# Fitting a nanobody to a histidine-containing phosphotransfer protein

The surface this nanobody covers is mostly helical, with a hydrophobic patch beside a stretch of glycine and serines. It belongs to a histidine-containing phosphotransfer protein from the plant group Pentapetalae, and the sequence may represent just one domain.

Target: MLGFGADLLWADMNRLLAFLFHQGVLDEQFLQLQQLQDEASPNFVSEVVNIYFHESEKLLTNLRGLLMEREYKKMGIHLNQFMGSSSSIGAKRVTNVCVAFRAATDQSNRAGCLRALEMLEHEYCYLKNKLHELFQIEQQRALVAGVRYPV

Starting nanobody: DVQLVESGGGLVQPGGSLRLSCAASGRTLSVFITGWFRQAPGKEREFVVAIEGDPSIPDAVSLEGRFTISRDNAKNTVYLQINSLRPEDTAVYYCASALGLYYSVDLSEDDFAYWGQGTLVTVSS

A model of the two together, with the target as the first chain:
């Protein structure tokens, strides 16, 4: 039987999710990712998202370096990878910024690439903070309900 | 984070067949694009074939139908079936993967974030 605190945390978690979908930060692919979590893979969502964070931060570091070296073709390749991984977890706003950034790299538009990189870093950091918030609520809910979830 | 381990390489005669395996820890390969590369002695590493995580996409075929990639999500494993082997197929074969859906038709080494250590295939003349 769930406690009163667990019900409130469940409601908070659903409210945050609904807000992120309304903002377009997440899309329905995130729900499909959640549906893959089962008894055989009880930490599937957090495992995939943590892989995404690690990969994304390497890509951002690489993109910054390649922009300084004006390696626009290589930047485009990394942006394709970033778009693919972002769409696979339902990170809609990050995906959209990657599309715009790719267009700037295709034109060798240095000023456009600088603006797009700043926007990408902003949107990625926002997403990361919100997903951490979501996982913290779920972990706290599991503790109150007597269910353990590793993060 | 993702660790890939290839197996199944070895010595084989021309015209023979081998099945290479690429096993990953966990169960996350179902949302990864996974591919095979090979590097022959003295040559640059080259792309062979890849498979997307979407189960509705059929197995992919490369090199005149001789190389077929397939996936077993329950085992978190991707396979490369190599038929009608020729001496020029001698190479170290590498498994590579990246999180996400396939967006590029021209895959290169830079599209993949995770790599195995390779398995040697030798086709003796």
């Amino acid at each position: 039987m769930l406690g009163f605190g667990a019900d409130l945390l469940w409601a908070d978690m659903n409210r945050l999710l609904a807000f992120l979908f309304h903002q377009g930060v997440l899309d329905e692919q995130f729900l499909q990712l959640q549906q893959l979590q089962d008894e055989a893979s009880p930490n599937f969502v957090s495992e995939v998202v943590n892989i995404y964070f690690h990969e994304s931060e390497k890509l951002l570091t690489n993109l910054r370096g390649l922009l300084m070296e004006r390696e626009y073709k290589k930047m485009g390749i990394h942006l394709n990878q970033f778009m693919g991984s972002s769409s696979s977890i339902g990170a809609k706003r990050v995906t959209n910024v990657c599309v715009a950034f790719r267009a700037a790299t295709d034109q060798s538009n240095r000023a456009g690439c600088l603006r797009a990189l700043e926007m990408l870093e902003h949107e990625y950091c926002y997403l990361k903070n919100k997903l951490h918030e979501l996982f913290q609520i779920e972990q706290q809910r599991a503790l109150v309900a007597g269910v353990r979830y590793p993060v | 984070d993702v660790q890939l381990v290839e197996s199944g390489g070895g010595l084989v005669q021309p015209g023979g067949s081998l099945r290479l395996s690429c096993a990953a820890s966990g169960r996350t390969l179902s949302v990864f694009i996974t591919g095979w590369f090979r590097q022959a002695p003295g040559k640059e590493r080259e792309f062979v074939v890849a498979i997307e995580g979407d189960p509705s996409i059929p197995d992919a075929v490369s090199l005149e139908g001789r190389f077929t990639i397939s996936r077993d999500n329950a085992k978190n494993t991707v396979y490369l079936q190599i038929n009608s082997l020729r001496p020029e197929d001698t190479a170290v074969y590498y498994c590579a993967s990246a999180l996400g859906l396939y967006y590029s038709v021209d895959l290169s080494e830079d599209d993949f974030a995770y790599w195995g250590q390779g398995t040697l295939v030798t086709v003796s003349s």

All structures and binding effects here come from computation rather than experiment. Residues are numbered sequentially along each chain, not by an antibody scheme. Each mutant is built from and compared with the working design, the best so far.

Initially, the binder's CDR1 loop meets target Ser41, Phe44, Val48 and Ile51, while its CDR3 loop reaches from Val48 across to Gln81 and Met83 through Ser87.

## CDR1 and the base of CDR3

What does Thr28Phe do in CDR1? The mutant scores level with the working design and is not kept. Threonine rests against target Phe44 and Val48. The ring adds Glu47 and Ile51, and binder Tyr114 picks up Glu55, yet the wider contact brings no advantage.

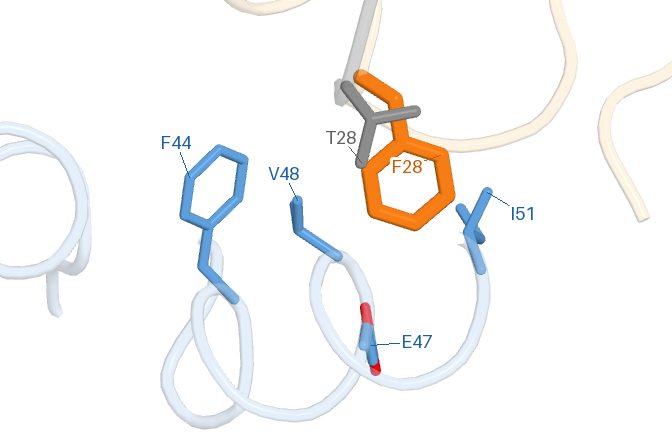
Thr28Phe beside target Phe44, Glu47, Val48 and Ile51, with the old side chain gray, the new one orange and target residues blue. Throughout, dashed lines are the polar contacts of just the one model drawn; the text follows the consensus of the predictions, so the two can differ.

How does Phe112Arg, in CDR3, fare? Predicted affinity decreases sharply. Phe112 only grazes target Gln81, and with arginine the binder has no reliable placement. The ring may support the loop's shape in a way a flexible, charged chain cannot.

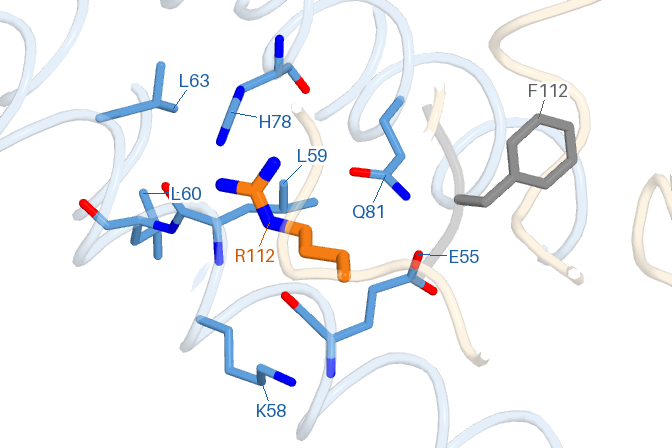
Phe112Arg, overlaid on the earlier pose, near target Glu55, His78 and Gln81.

What happens when Ala98Pro, Asp110Glu and Ala113Ser come together? The mutant scores below the working design. In CDR3, Ala98 has no lasting target contact, Asp110 brushes target Ile77 and Gln81, and Ala113 brushes Glu55 and Gln81. The new pose is uncertain, and no single change can be blamed.

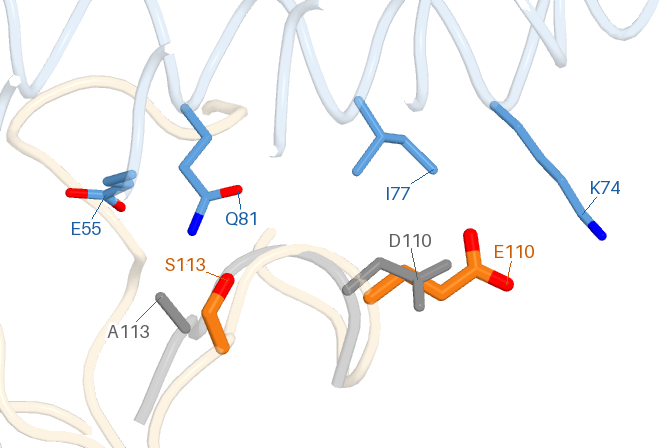
Asp110Glu and Ala113Ser, overlaid on the earlier pose, near target Glu55, Ile77 and Gln81.

What about Phe112Ile? It is expected to be a weaker binder. The light touch on target Gln81 gives way to an uncertain pose, which suggests that being hydrophobic is not enough here.

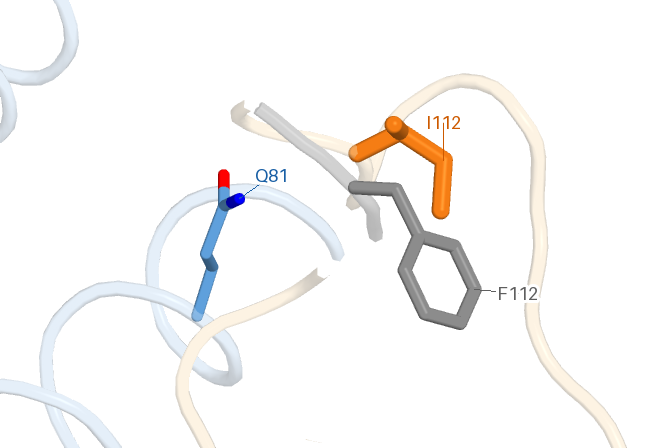
Phe112Ile, overlaid on the earlier pose, beside target Gln81.

And Phe112Met? Predicted affinity decreases, again without a dependable pose. Since arginine, isoleucine and methionine all fall short, the flat ring probably matters more than its faint contact with target Gln81 implies.

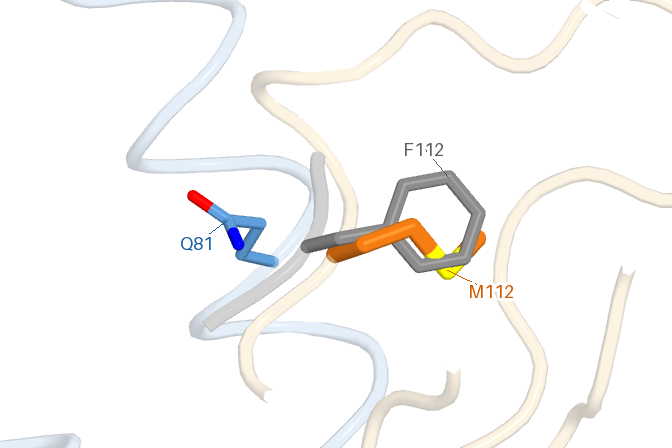
Phe112Met beside target Gln81.

What follows from Tyr114Leu, at the end of CDR3? This mutant scores below the working design. Tyrosine lies against target Ile51, whereas leucine leaves the placement unsettled, perhaps because it lacks the ring's breadth or its hydroxyl.

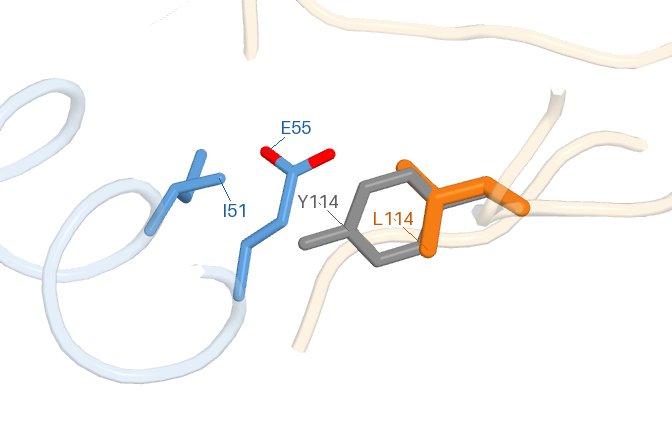
Tyr114Leu, overlaid on the earlier pose, near target Ile51 and Glu55.

## The hydrophobic patch and the neighbouring helix

How does Thr28Val compare? It is expected to be a weaker binder. Valine looks suited to threonine's partners, target Phe44 and Val48, but no trustworthy pose emerges. The contacts do not explain this, and losing the hydroxyl is no sufficient reason, since phenylalanine is tolerated.

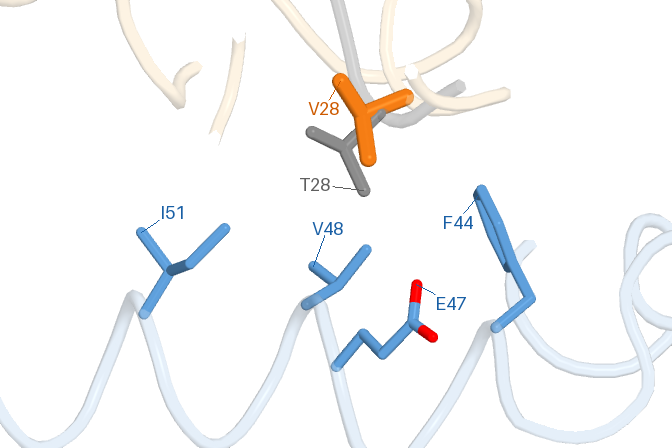
Thr28Val near target Phe44, Glu47, Val48 and Ile51.

What is the effect of Tyr103Val, in mid-CDR3? Predicted affinity decreases. Tyrosine covers target Met83, Gly84 and Ser87, and with valine the pose becomes doubtful. Glycine leaves a helix surface open for a flat ring, and valine is probably too short to cover it.

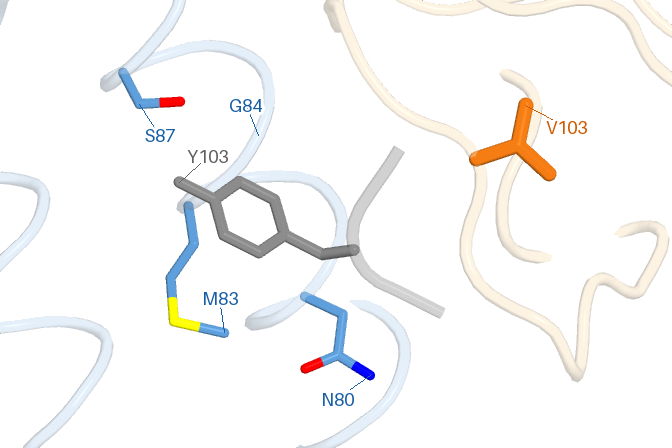
Tyr103Val, overlaid on the earlier pose, near target Met83, Gly84 and Ser87.

What do Thr28Phe, Ser30Arg and Leu101Met do together? The mutant scores above the working design and replaces it. Residue 28 moves from target Phe44 and Val48 to Val48 and Ile51. Ser30 merely skims Phe44, while the longer arginine lies against Leu36. In CDR3, Met101 meets Gln81, where leucine only brushed Gly84 and Ser88.

Elsewhere, binder Tyr114 gains target Glu55 and binder Leu99 loses Val48. Thr28Phe alone made no difference, so the benefit presumably needs at least one of the other changes.

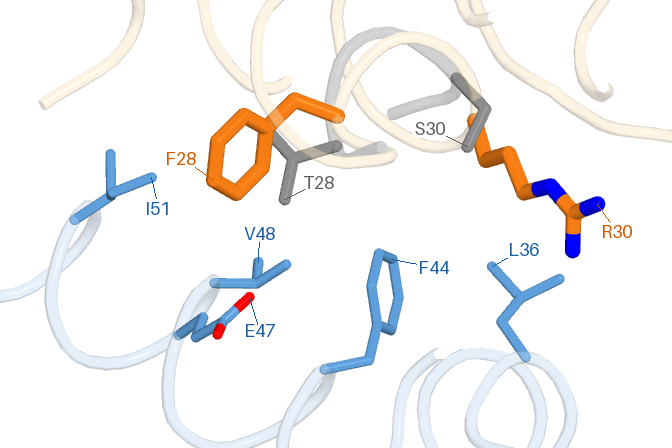
Thr28Phe and Ser30Arg with target Leu36, Phe44, Val48 and Ile51.

What comes of Leu99Phe, in CDR3? Predicted affinity increases, and the change is carried forward. Leucine touches target Tyr52 and Ser85. Phenylalanine keeps both and adds Val48, Ile51, Glu55 and Ser88, while binder Gly100 gains a backbone hydrogen bond to Ser88. The ring appears to fill the space between the helices better, even though binder Phe28 loses Val48 and Ile51, and binder Phe32 loses Ile51.

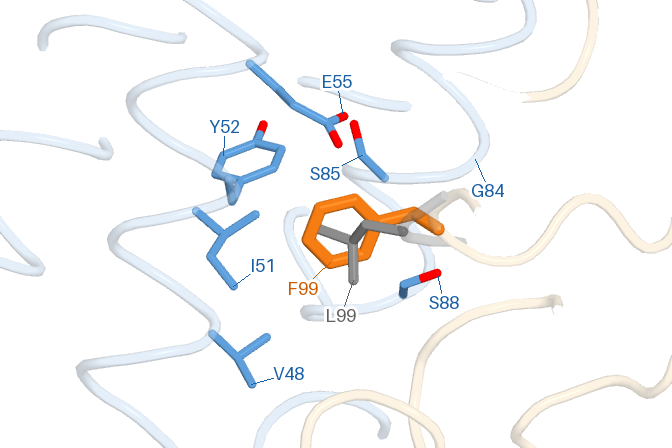
Leu99Phe among target Val48, Ile51, Tyr52, Glu55, Ser85 and Ser88.

## The backbone near target Ser88

How does the binder respond to Gly100Ala? It scores far below the working design. Glycine's backbone bond to target Ser88 gives way to alanine pressing on Gly84, and the pose shifts. Binder Met101 now bonds to Ser88, and Phe99 loses Glu55. In this setting, the added methyl seems to displace the loop.

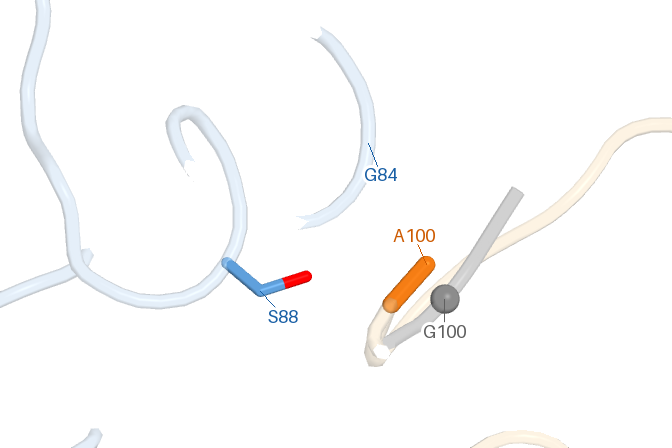
Gly100Ala beside target Gly84 and Ser88.

What about Arg27Ser, Phe32Leu and Gly100Ile combined? The mutant is expected to be a much weaker binder. In CDR1, residue 27 trades a hydrogen bond to target Ser41 for a faint touch on Glu47, and residue 32 loses its slight contact with Ile51. Ile100 sits against Gly84 instead of bonding to Ser88.

Binder Phe28 regains Ile51, and Arg30 swaps packing on Leu36 for hydrogen bonds to that residue's backbone and to Ser41. Phe99 again loses Glu55, which hints at crowding at position 100, though the changes cannot be separated.

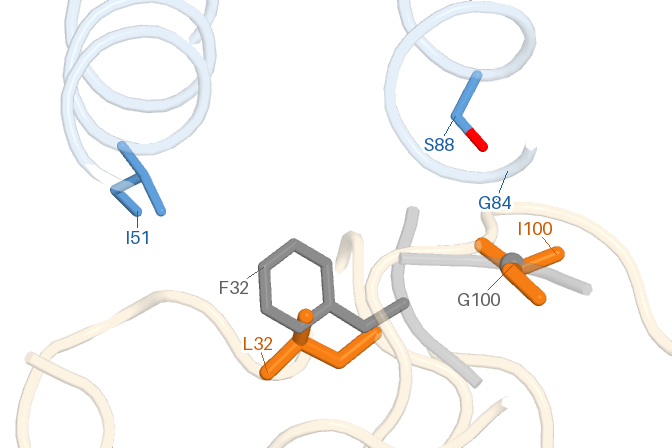
Gly100Ile and Phe32Leu near target Ile51, Gly84 and Ser88.

## Across both loops

What does Ala113Pro do near the end of CDR3? Predicted affinity increases, making this the working design. Alanine hardly reaches target Glu55, whereas proline settles against Gln81. Binder Phe28 gains Ile51 and Met101 gains Ser87, although Asp110 loses a backbone bond to Gln81. Proline restricts the backbone and may hold the loop in a suitable shape.

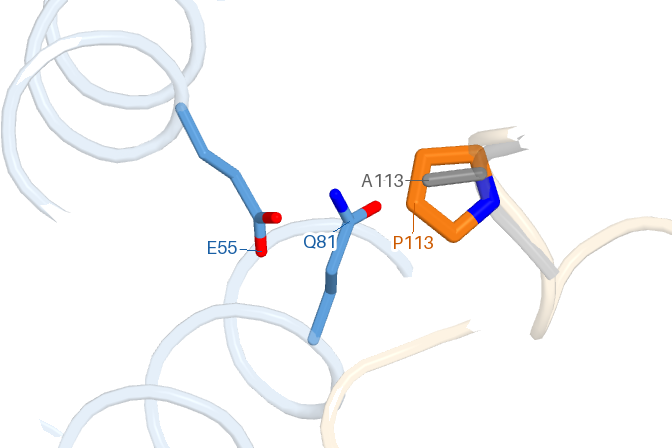
Ala113Pro near target Glu55 and Gln81.

How does Val31Tyr fare in CDR1? It scores far below the working design. Tyrosine keeps valine's partners, target Phe44 and Val48, and adds Leu33, Leu36 and Ser88, while binder Phe28 gains Phe44, Glu47 and Val48. However, binder Val2 loses Ile51, Arg27 loses Phe44 and Phe99 loses Glu55. The bulky ring probably wedges in at its neighbours' expense.

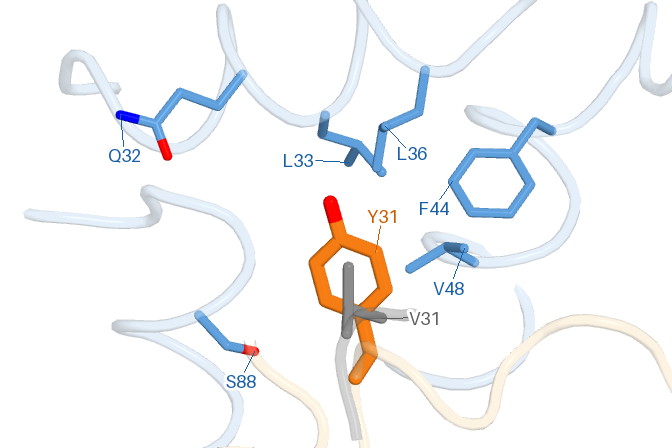
Val31Tyr among target Leu33, Leu36, Phe44, Val48 and Ser88.

What does Gly100Ala do with Pro113 present? Predicted affinity is essentially unchanged, and glycine stays. This time alanine preserves the backbone bond to target Ser88, and only binder Arg27's contact with Phe44 is lost. The proline may help the loop accommodate a methyl, so the cost of this change depends on its setting.

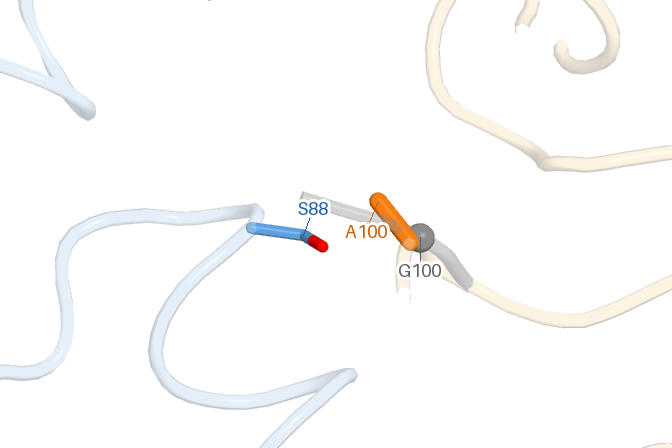
Gly100Ala beside target Ser88.

What results from Tyr102Arg, in mid-CDR3? The mutant is expected to be a stronger binder and is kept. Tyr102 rests on target Gly84, while arginine makes no lasting target contact. Neighbouring Tyr103 recovers the packing on Met83 and Gly84 that it had at the start. The benefit looks indirect, with one ring making way for the other.

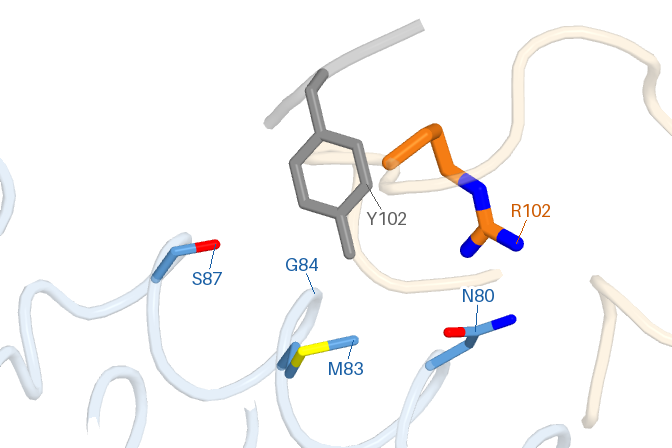
Tyr102Arg near target Asn80, Met83, Gly84 and Ser87.

## The whole interface

The best design carries Thr28Phe, Ser30Arg, Leu99Phe, Leu101Met, Tyr102Arg and Ala113Pro. It scores far above the starting nanobody, and its interface is predicted with confidence.

Final nanobody: DVQLVESGGGLVQPGGSLRLSCAASGRFLRVFITGWFRQAPGKEREFVVAIEGDPSIPDAVSLEGRFTISRDNAKNTVYLQINSLRPEDTAVYYCASAFGMRYSVDLSEDDFPYWGQGTLVTVSS

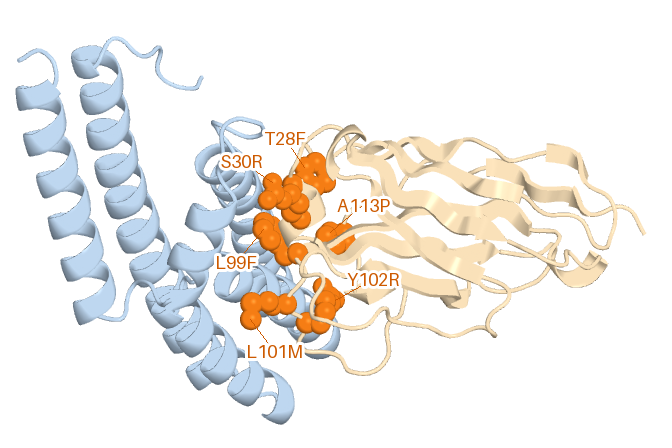
The final complex, with the target pale blue, the binder pale orange and the changed side chains as orange spheres.

On the target's hydrophobic patch, the predictions favor a phenylalanine at binder position 99, spanning Val48, Ile51 and Tyr52 and reaching Ser85 and Ser88. They prefer compact Val31 to tyrosine against Phe44 and Val48. Binder Phe28, Arg30 and Met101 are supported only as a group, ending up on target Ile51, on Leu36, and on Gln29, Ser87 and Ser88, respectively. Arg27 bonds to the backbone of target Ala40.

Along the target's glycine and serine stretch, the predictions favor glycine at binder position 100, a backbone bond to Ser88 (ultimately from Met101), and Tyr103 over Met83 and Gly84, with arginine beside it at 102. At the base of CDR3 they favor Pro113 against target Gln81, Tyr114 meeting Glu55, and an intact Phe112.

They disfavor bulk at binder position 31, probably also at 100, valine at 28, and giving up the rings at 103, 112 or 114. Extra contacts alone do not raise predicted affinity, and each large side chain has to leave room for its neighbours.